Researcher: The target is the small subunit of nitrite reductase [NAD(P)H] from Gammaproteobacteria.

Target sequence: MTTTTNKAWRTICKATELVKDSGISALIANSAGEDEQIAIFHIPNSEEKIYAVGNYDPIGQANVLYRGLVGCIDDEPVVSSPLYKQHYSLKTGRCLQEDQTIAVYDIRIENEQVQLFY

Starting nanobody, numbered sequentially along the chain: QVQLQESGGGLVQAGGSLRLSCTTSGFDVSNSYMSWFRQAPGEEREFVGAILWKIGRTDYADSVKGRFTISRDNAKNTFYLQMNSLKTEDTAVYYCAAIDLEETDPPEQREYWGQGTQVTVSS

Folding the sequences together gives this model.
């Protein structure tokens, strides 16, 4: 029996490690045992407040989305890549300008811990 | 080996100006993403502004846009935060940070931080 086939809520960090209106990065092992870099955004004035997406910018080809500029376009929370300013939806992972998609993860704050479902 | 050092903090009256500097050593800034963050006591660290060093493009948080300006000096490996029209809510420790864009596929994204410099804006 392996744990790589069963998704669960797993603690990533303490809530005190979050950065307001910006991101932090984390490294996780997916169900196939491969490393993935995750960007976690804390946007206190948004409805969902916290979002998790893949950190790799497929257009800029670098793990930098956690330092992208967060914003809102037509009530959609987005992060803008620091490299080429492409907007990715923090809810859906879709790029608003091009046919590209990044991963989106379920995330929550529980008992002052940031937890990711993977 | 890599060092980021902030300077230029201090006490200033509201409406005044300060210029912060971040000098780097042990780091090739030519392909980097350089940022300013700030943190007041009891609050989360927050983004202030950034520069993509190679092309000089800058971005700013809405709370400082129009009042703060980031610039760089390639010859000195230094980037600056010019803070004008300062408000009491700008009081914080200011940090510079750098991402080396040449490092692909590390176990974690490598990011370097300075020690911080205190800015205090009195009313």
């Amino acid at each position: 029996m392996t744990t790589t086939t069963n998704k669960a809520w797993r603690t990533i960090c303490k809530a005190t490690e979050l950065v307001k209106d910006s991101g932090i990065s984390a490294l996780i092992a997916n169900s196939a045992g491969e490393d993935e870099q995750i960007a976690i955004f804390h946007i206190p004035n948004s409805e969902e407040k916290i979002y998790a997406v893949g950190n790799y910018d497929p257009i800029g080809q670098a793990n930098v989305l956690y330092r992208g500029l967060v914003g809102c376009i037509d009530d959609e929370p987005v992060v803008s890549s620091p490299l080429y300013k492409q907007h990715y939806s923090l809810k859906t992972g879709r790029c608003l300008q091009e046919d590209q998609t990044i991963a989106v993860y379920d995330i929550r704050i529980e008992n002052e811990q940031v937890q990711l479902f993977y | 080996q890599v060092q980021l050092q902030e300077s230029g903090g201090g006490l200033v009256q509201a409406g005044g100006s300060l210029r912060l500097s971040c000098t780097t050593s042990g780091f090739d800034v030519s392909n980097s993403y350089m940022s300013w963050f700030r943190q007041a006591p009891g609050e989360e660290r927050e983004f202030v502004g950034a520069i993509l060093w190679k092309i000089g493009r800058t971005d700013y948080a809405d709370s400082v846009k129009g009042r703060f300006t980031i610039s760089r000096d390639n010859a000195k490996n230094t980037f600056y935060l010019q803070m004008n029209s300062l408000k009491t809510e700008d009081t914080a420790v200011y940090y510079c940070a750098a991402i080396d864009l040449e490092e692909t596929d590390p176990p974690e994204q490598r990011e370097y931080w300075g020690q911080g410099t205190q800015v205090t804006v009195s009313s």

Modeller: All structures and binding effects here are computed, and it would take experiments to confirm them.

Researcher: What do R57M, I99F and Q109W do in the first round?

Modeller: Computed binding goes down. In the starting binder, CDR2 Arg57 hydrogen-bonds to the backbone of target Pro82 and Leu83. In CDR3, Ile99 rests against target Tyr66 and Arg67, and Gln109 against Tyr66. Methionine cannot make arginine's bonds, and the new rings may crowd Tyr66, but the variant has no reliable pose to check this against.

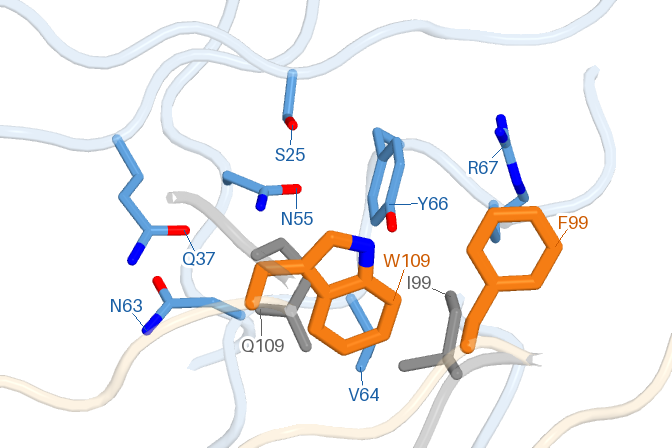
Q109W and I99F are overlaid on the earlier pose near target Tyr66 and Arg67, with old side chains gray, new ones orange and target residues blue. Here and below, any dashes link polar atoms that lie close in one sampled model; the text counts only contacts that most of the models share.

Researcher: And R57Y alone?

Modeller: It is predicted to be harmful. Besides its backbone bonds, binder Arg57 lies against target Lys85. Tyrosine removes that pairing of positive charges, yet the binder's placement becomes uncertain. In this setting, the hydrogen bonds may be worth more than the repulsion costs.

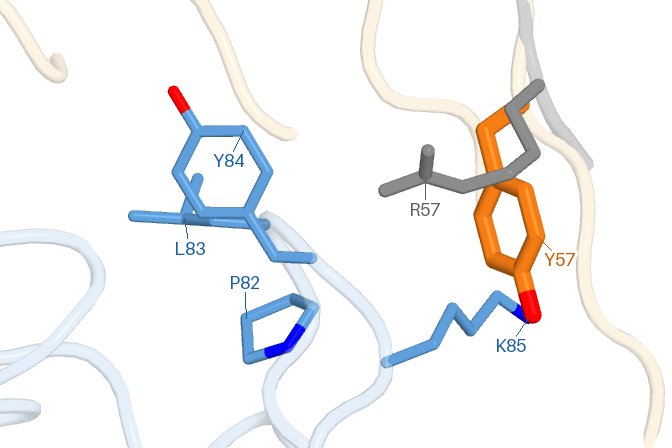
R57Y is overlaid on the earlier pose beside target Pro82, Leu83 and Lys85.

Researcher: What about Y33I, I99F and P106L?

Modeller: Predicted affinity falls, and no clear pose emerges. The binder's CDR1 Tyr33 touches target Arg67 and Pro82 and hydrogen-bonds to the Arg67 backbone, which isoleucine's side chain cannot do. CDR3 Pro106 has no stable contact but may shape its loop. Neither effect can be separated from the added bulk at 99.

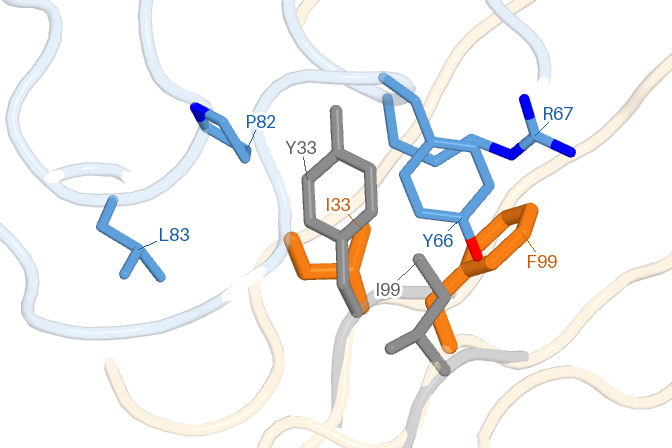
I99F and Y33I are overlaid on the earlier pose near target Tyr66, Arg67 and Pro82.

Researcher: How does L101Y fare?

Modeller: It is predicted to impair binding. Leu101, in CDR3, makes a hydrophobic contact with target Leu83. Tyrosine may be too large or polar there, though the variant cannot be placed with confidence.

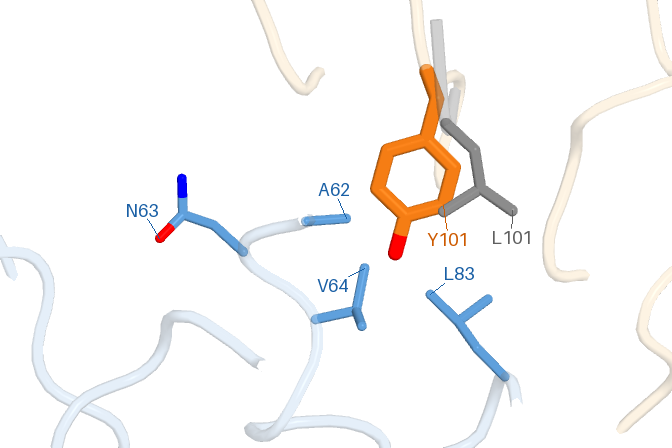
L101Y is overlaid on the earlier pose near target Val64 and Leu83.

Researcher: And Y33N, I55T and R57I together?

Modeller: Computed binding goes down, with no dependable pose. The binder gives up the Tyr33 ring against target Arg67 and Pro82, along with the Arg57 group that bonds to the target backbone. Those losses seem likelier causes than the edit at CDR2 Ile55, which has no consistent contact.

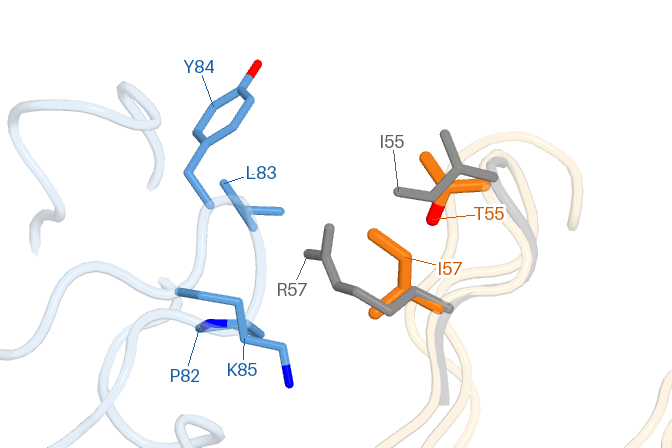
R57I and I55T are overlaid on the earlier pose near target Pro82, Leu83 and Lys85.

Researcher: What comes of R57S, Q109W and R110E?

Modeller: The set is predicted to be harmful. Serine is probably too short to replace binder Arg57's bonds, and tryptophan adds bulk where Gln109 meets target Tyr66. R110E reverses a CDR3 charge that has no regular partner. With the pose unresolved, the cause stays open.

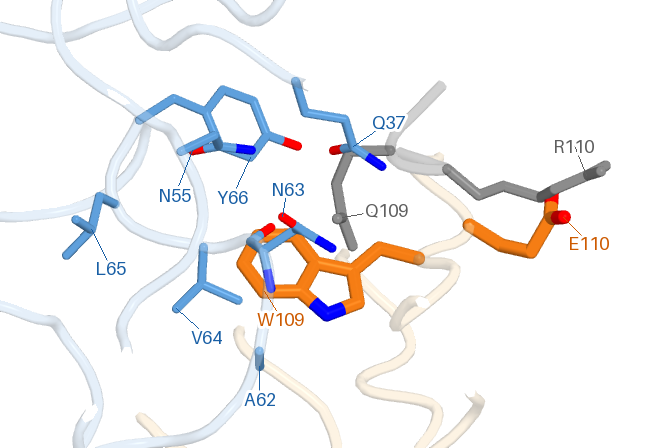
Q109W and R110E are overlaid on the earlier pose near target Asn63, Val64 and Tyr66.

Researcher: What does I99L do by itself?

Modeller: Predicted affinity rises sharply, and this replaces the starting design as the baseline. Leucine touches the same target residues as isoleucine, Tyr66 and Arg67, while binder Arg110 gains a hydrogen bond to the backbone of target Asn63. Leucine branches one carbon farther from the backbone, which may let CDR3 settle more comfortably without adding volume.

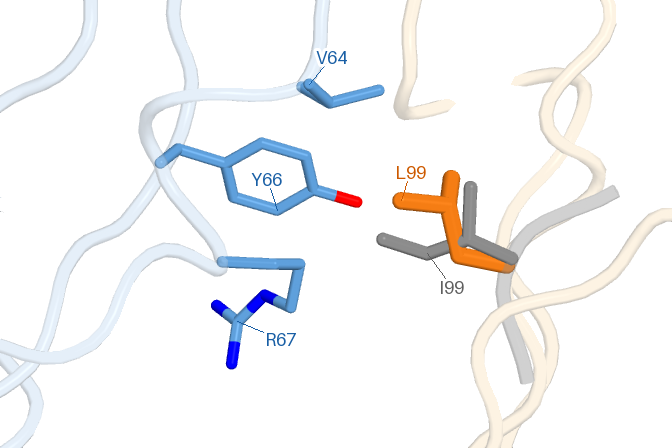
I99L is shown with target Val64, Tyr66 and Arg67.

Researcher: From there, what about L99M, E103N and D105H?

Modeller: Computed binding goes down steeply, and the pose becomes uncertain. Flexible methionine replaces the leucine against target Tyr66 and Arg67. CDR3 also loses acidic groups at the rim, where Glu103 grazes target Gln61 and Ala62, and Asp105 grazes target Gln37. Either shape or charge could be responsible.

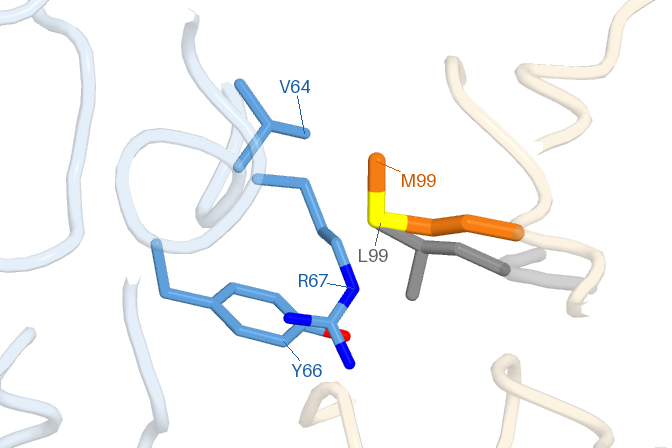
L99M is shown with target Val64, Tyr66 and Arg67.

Researcher: How do N31S, Y33L and L101V turn out?

Modeller: They are predicted to be helpful, and all enter the baseline. Binder Leu33 keeps tyrosine's contacts with target Arg67 and Pro82, so a ring seems unnecessary. Val101 still meets target Leu83 and adds Val64, while binder position 31 stays without a lasting contact. Compact hydrophobic side chains may fit this patch better, but no edit is isolated.

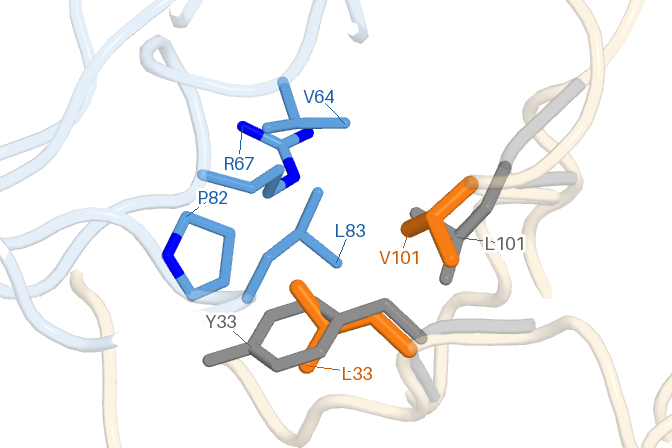
L101V and Y33L are shown with target Val64, Arg67, Pro82 and Leu83.

Researcher: And L33F, R57E and D59G?

Modeller: Predicted affinity falls. Binder Phe33 keeps leucine's partners, but Glu57 loses arginine's backbone bonds and forms no stable pair with target Lys85, despite the opposite charge. In CDR2, Gly59 gives up aspartate's salt bridge to Lys85 and most of its contact with target Leu69. Binder Phe47 and Trp53 gain backbone bonds to target Lys20 and Pro82, and binder Leu52 reaches Leu69, apparently without making up the loss.

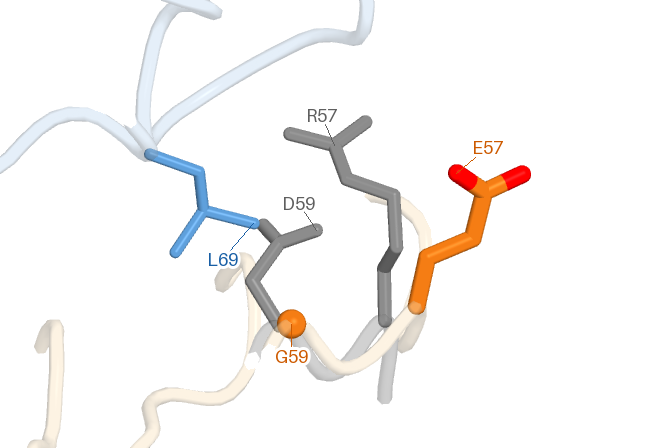
R57E and D59G are shown near target Leu69, with the old binder overlaid on the new pose.

Researcher: What happens with D59G, L99I and P107V?

Modeller: They are predicted to impair binding severely, leaving no trustworthy pose. The binder loses Asp59's charge beside target Lys85 and the rigid CDR3 proline against target Ser25 and Tyr66. Undoing I99L probably contributes too, given its effect alone.

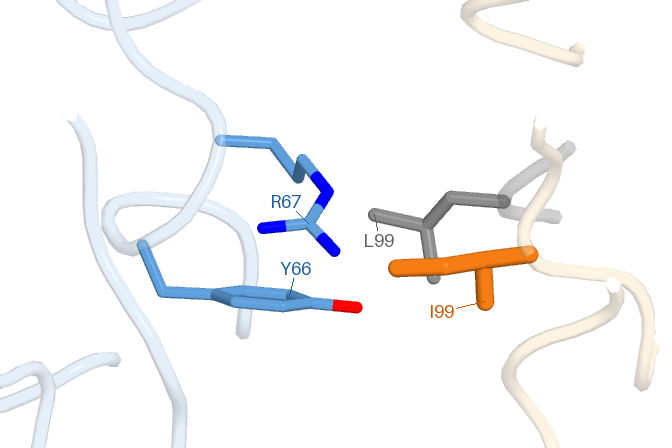
L99I is overlaid on the earlier pose beside target Tyr66 and Arg67.

Researcher: What about L33V, M34N, R57Y and D59G?

Modeller: Computed binding goes up, and this becomes the baseline. Binder Val33 keeps target Pro82 but leaves Arg67, and CDR1 position 34 has no firm contact before or after. Tyr57 lies against target Lys85 without arginine's repulsion or backbone bonds. Gly59 loses the salt bridge and only brushes target Leu69.

The pose also shifts. Framework Phe47 gains a backbone bond to target Lys20 and contacts with Asp21 and Ser22, while binder Pro107 leaves target Ser25 and Tyr66, and binder Arg110 loses its bond to Asn63. R57Y is predicted to be harmful alone in the starting design, so its effect seems to depend on its neighbours or the pose.

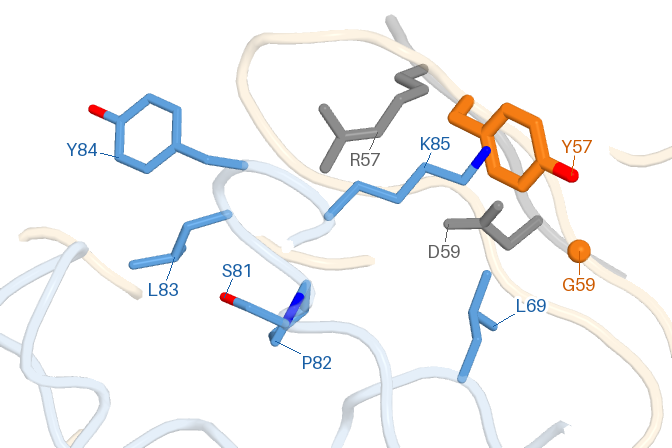
R57Y and D59G are shown with target Leu69, Pro82, Leu83 and Lys85.

Researcher: What does E111D do?

Modeller: Predicted affinity falls sharply. Glu111, in CDR3, rests against target Tyr66, hydrogen-bonds to it and forms a salt bridge with Arg67. Aspartate keeps the charge but is one carbon shorter, so reach probably matters, although there is no reliable new pose to show it.

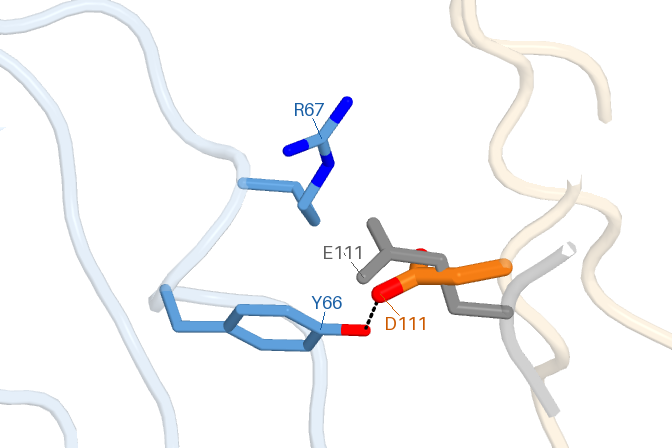
E111D is shown with target Tyr66 and Arg67.

Researcher: And a round with S35L, L52I, I55T and G59R?

Modeller: It is predicted to be very harmful. CDR1 Leu35 meets target Arg67 more fully than serine does, and Arg59 lies against target Leu69 and bonds to the Val70 backbone. But in CDR2, Ile52 loses Leu69 and scarcely reaches target Pro82, Thr55 loses a glancing contact with target Leu83, and Trp53 loses both its Pro82 backbone bond and its Leu83 contact. Loosening that loop may outweigh the additions.

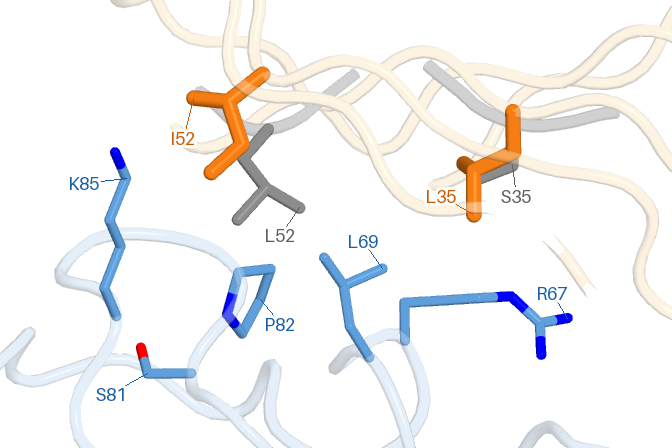
L52I and S35L are shown with target Arg67, Leu69 and Pro82.

Researcher: How about L52I, G59I, P107H and E108T?

Modeller: Computed binding goes down a long way. Binder Ile52 keeps target Pro82 and trades Leu69 for Leu83, while Ile59 takes up Leu69. His107 bonds to target Asp35 in place of proline's backbone bonds to Gln37 and Asn63, and Thr108 loses a faint Gln37 contact. Binder Phe47 leaves target Asp21, and Trp53 again loses its Pro82 bond. Both rounds that break this bond combine L52I with replacing Gly59, so either is suspect.

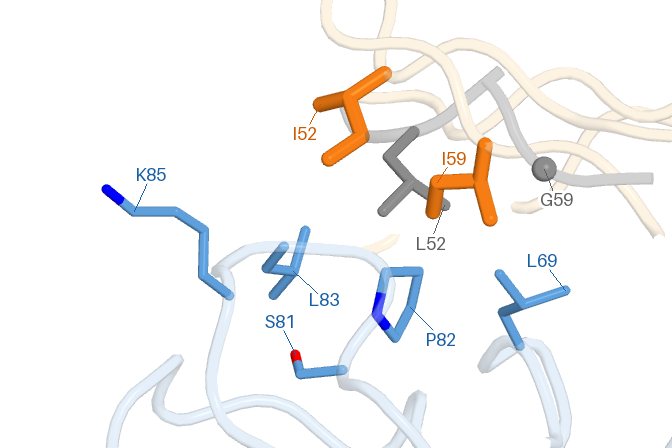
L52I and G59I are shown with target Leu69, Pro82 and Leu83.

Researcher: What does L99W do?

Modeller: It is predicted to impair binding greatly. Binder Leu99 now nestles against target Val64, Tyr66 and Arg67. Tryptophan probably overfills that space, though its placement is unresolved.

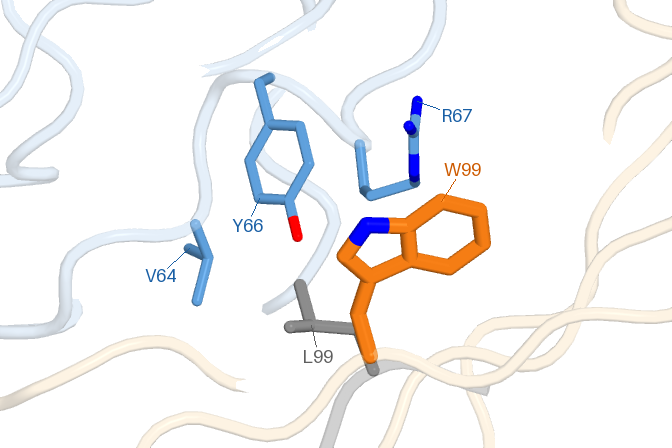
L99W is overlaid on the earlier pose near target Val64, Tyr66 and Arg67.

Researcher: Which design is best overall?

Modeller: The current baseline, with predicted affinity far above the start and a confidently modelled interface. It carries N31S, Y33V, M34N, R57Y, D59G, I99L and L101V.

Final sequence: QVQLQESGGGLVQAGGSLRLSCTTSGFDVSSSVNSWFRQAPGEEREFVGAILWKIGYTGYADSVKGRFTISRDNAKNTFYLQMNSLKTEDTAVYYCAALDVEETDPPEQREYWGQGTQVTVSS

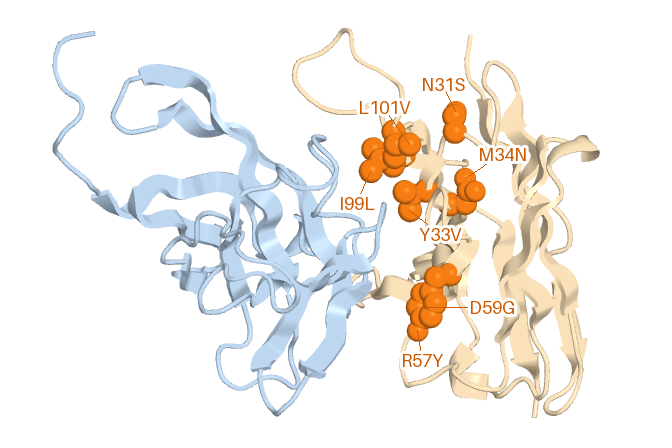
The final complex shows the target in pale blue and the binder in pale orange, with side chains that differ from the start as orange spheres.

Researcher: What does this target want from a binder?

Modeller: The predictions most clearly favor leucine at binder position 99 and glutamate at 111, supplying a close fit and a long acidic reach around target Tyr66 and Arg67. With less certainty, since the edits come in groups, they favor compact hydrophobic residues at 33 and 101 against target Pro82 and Leu83, and Tyr57 against target Lys85 with glycine at 59.

They also favor keeping binder Leu52 against target Leu69 and Pro82, and the backbone bonds of binder Trp53 and Pro107. The unedited framework residues Phe37 and Glu44 through Phe47 hold the target stretch around Lys20 through packing and hydrogen bonds.

The predictions argue against isoleucine or large rings at 99, tyrosine at 101, a shorter acid at 111, swapping Arg57 for tyrosine on its own, and adding contacts at the expense of CDR2's backbone bond to the target.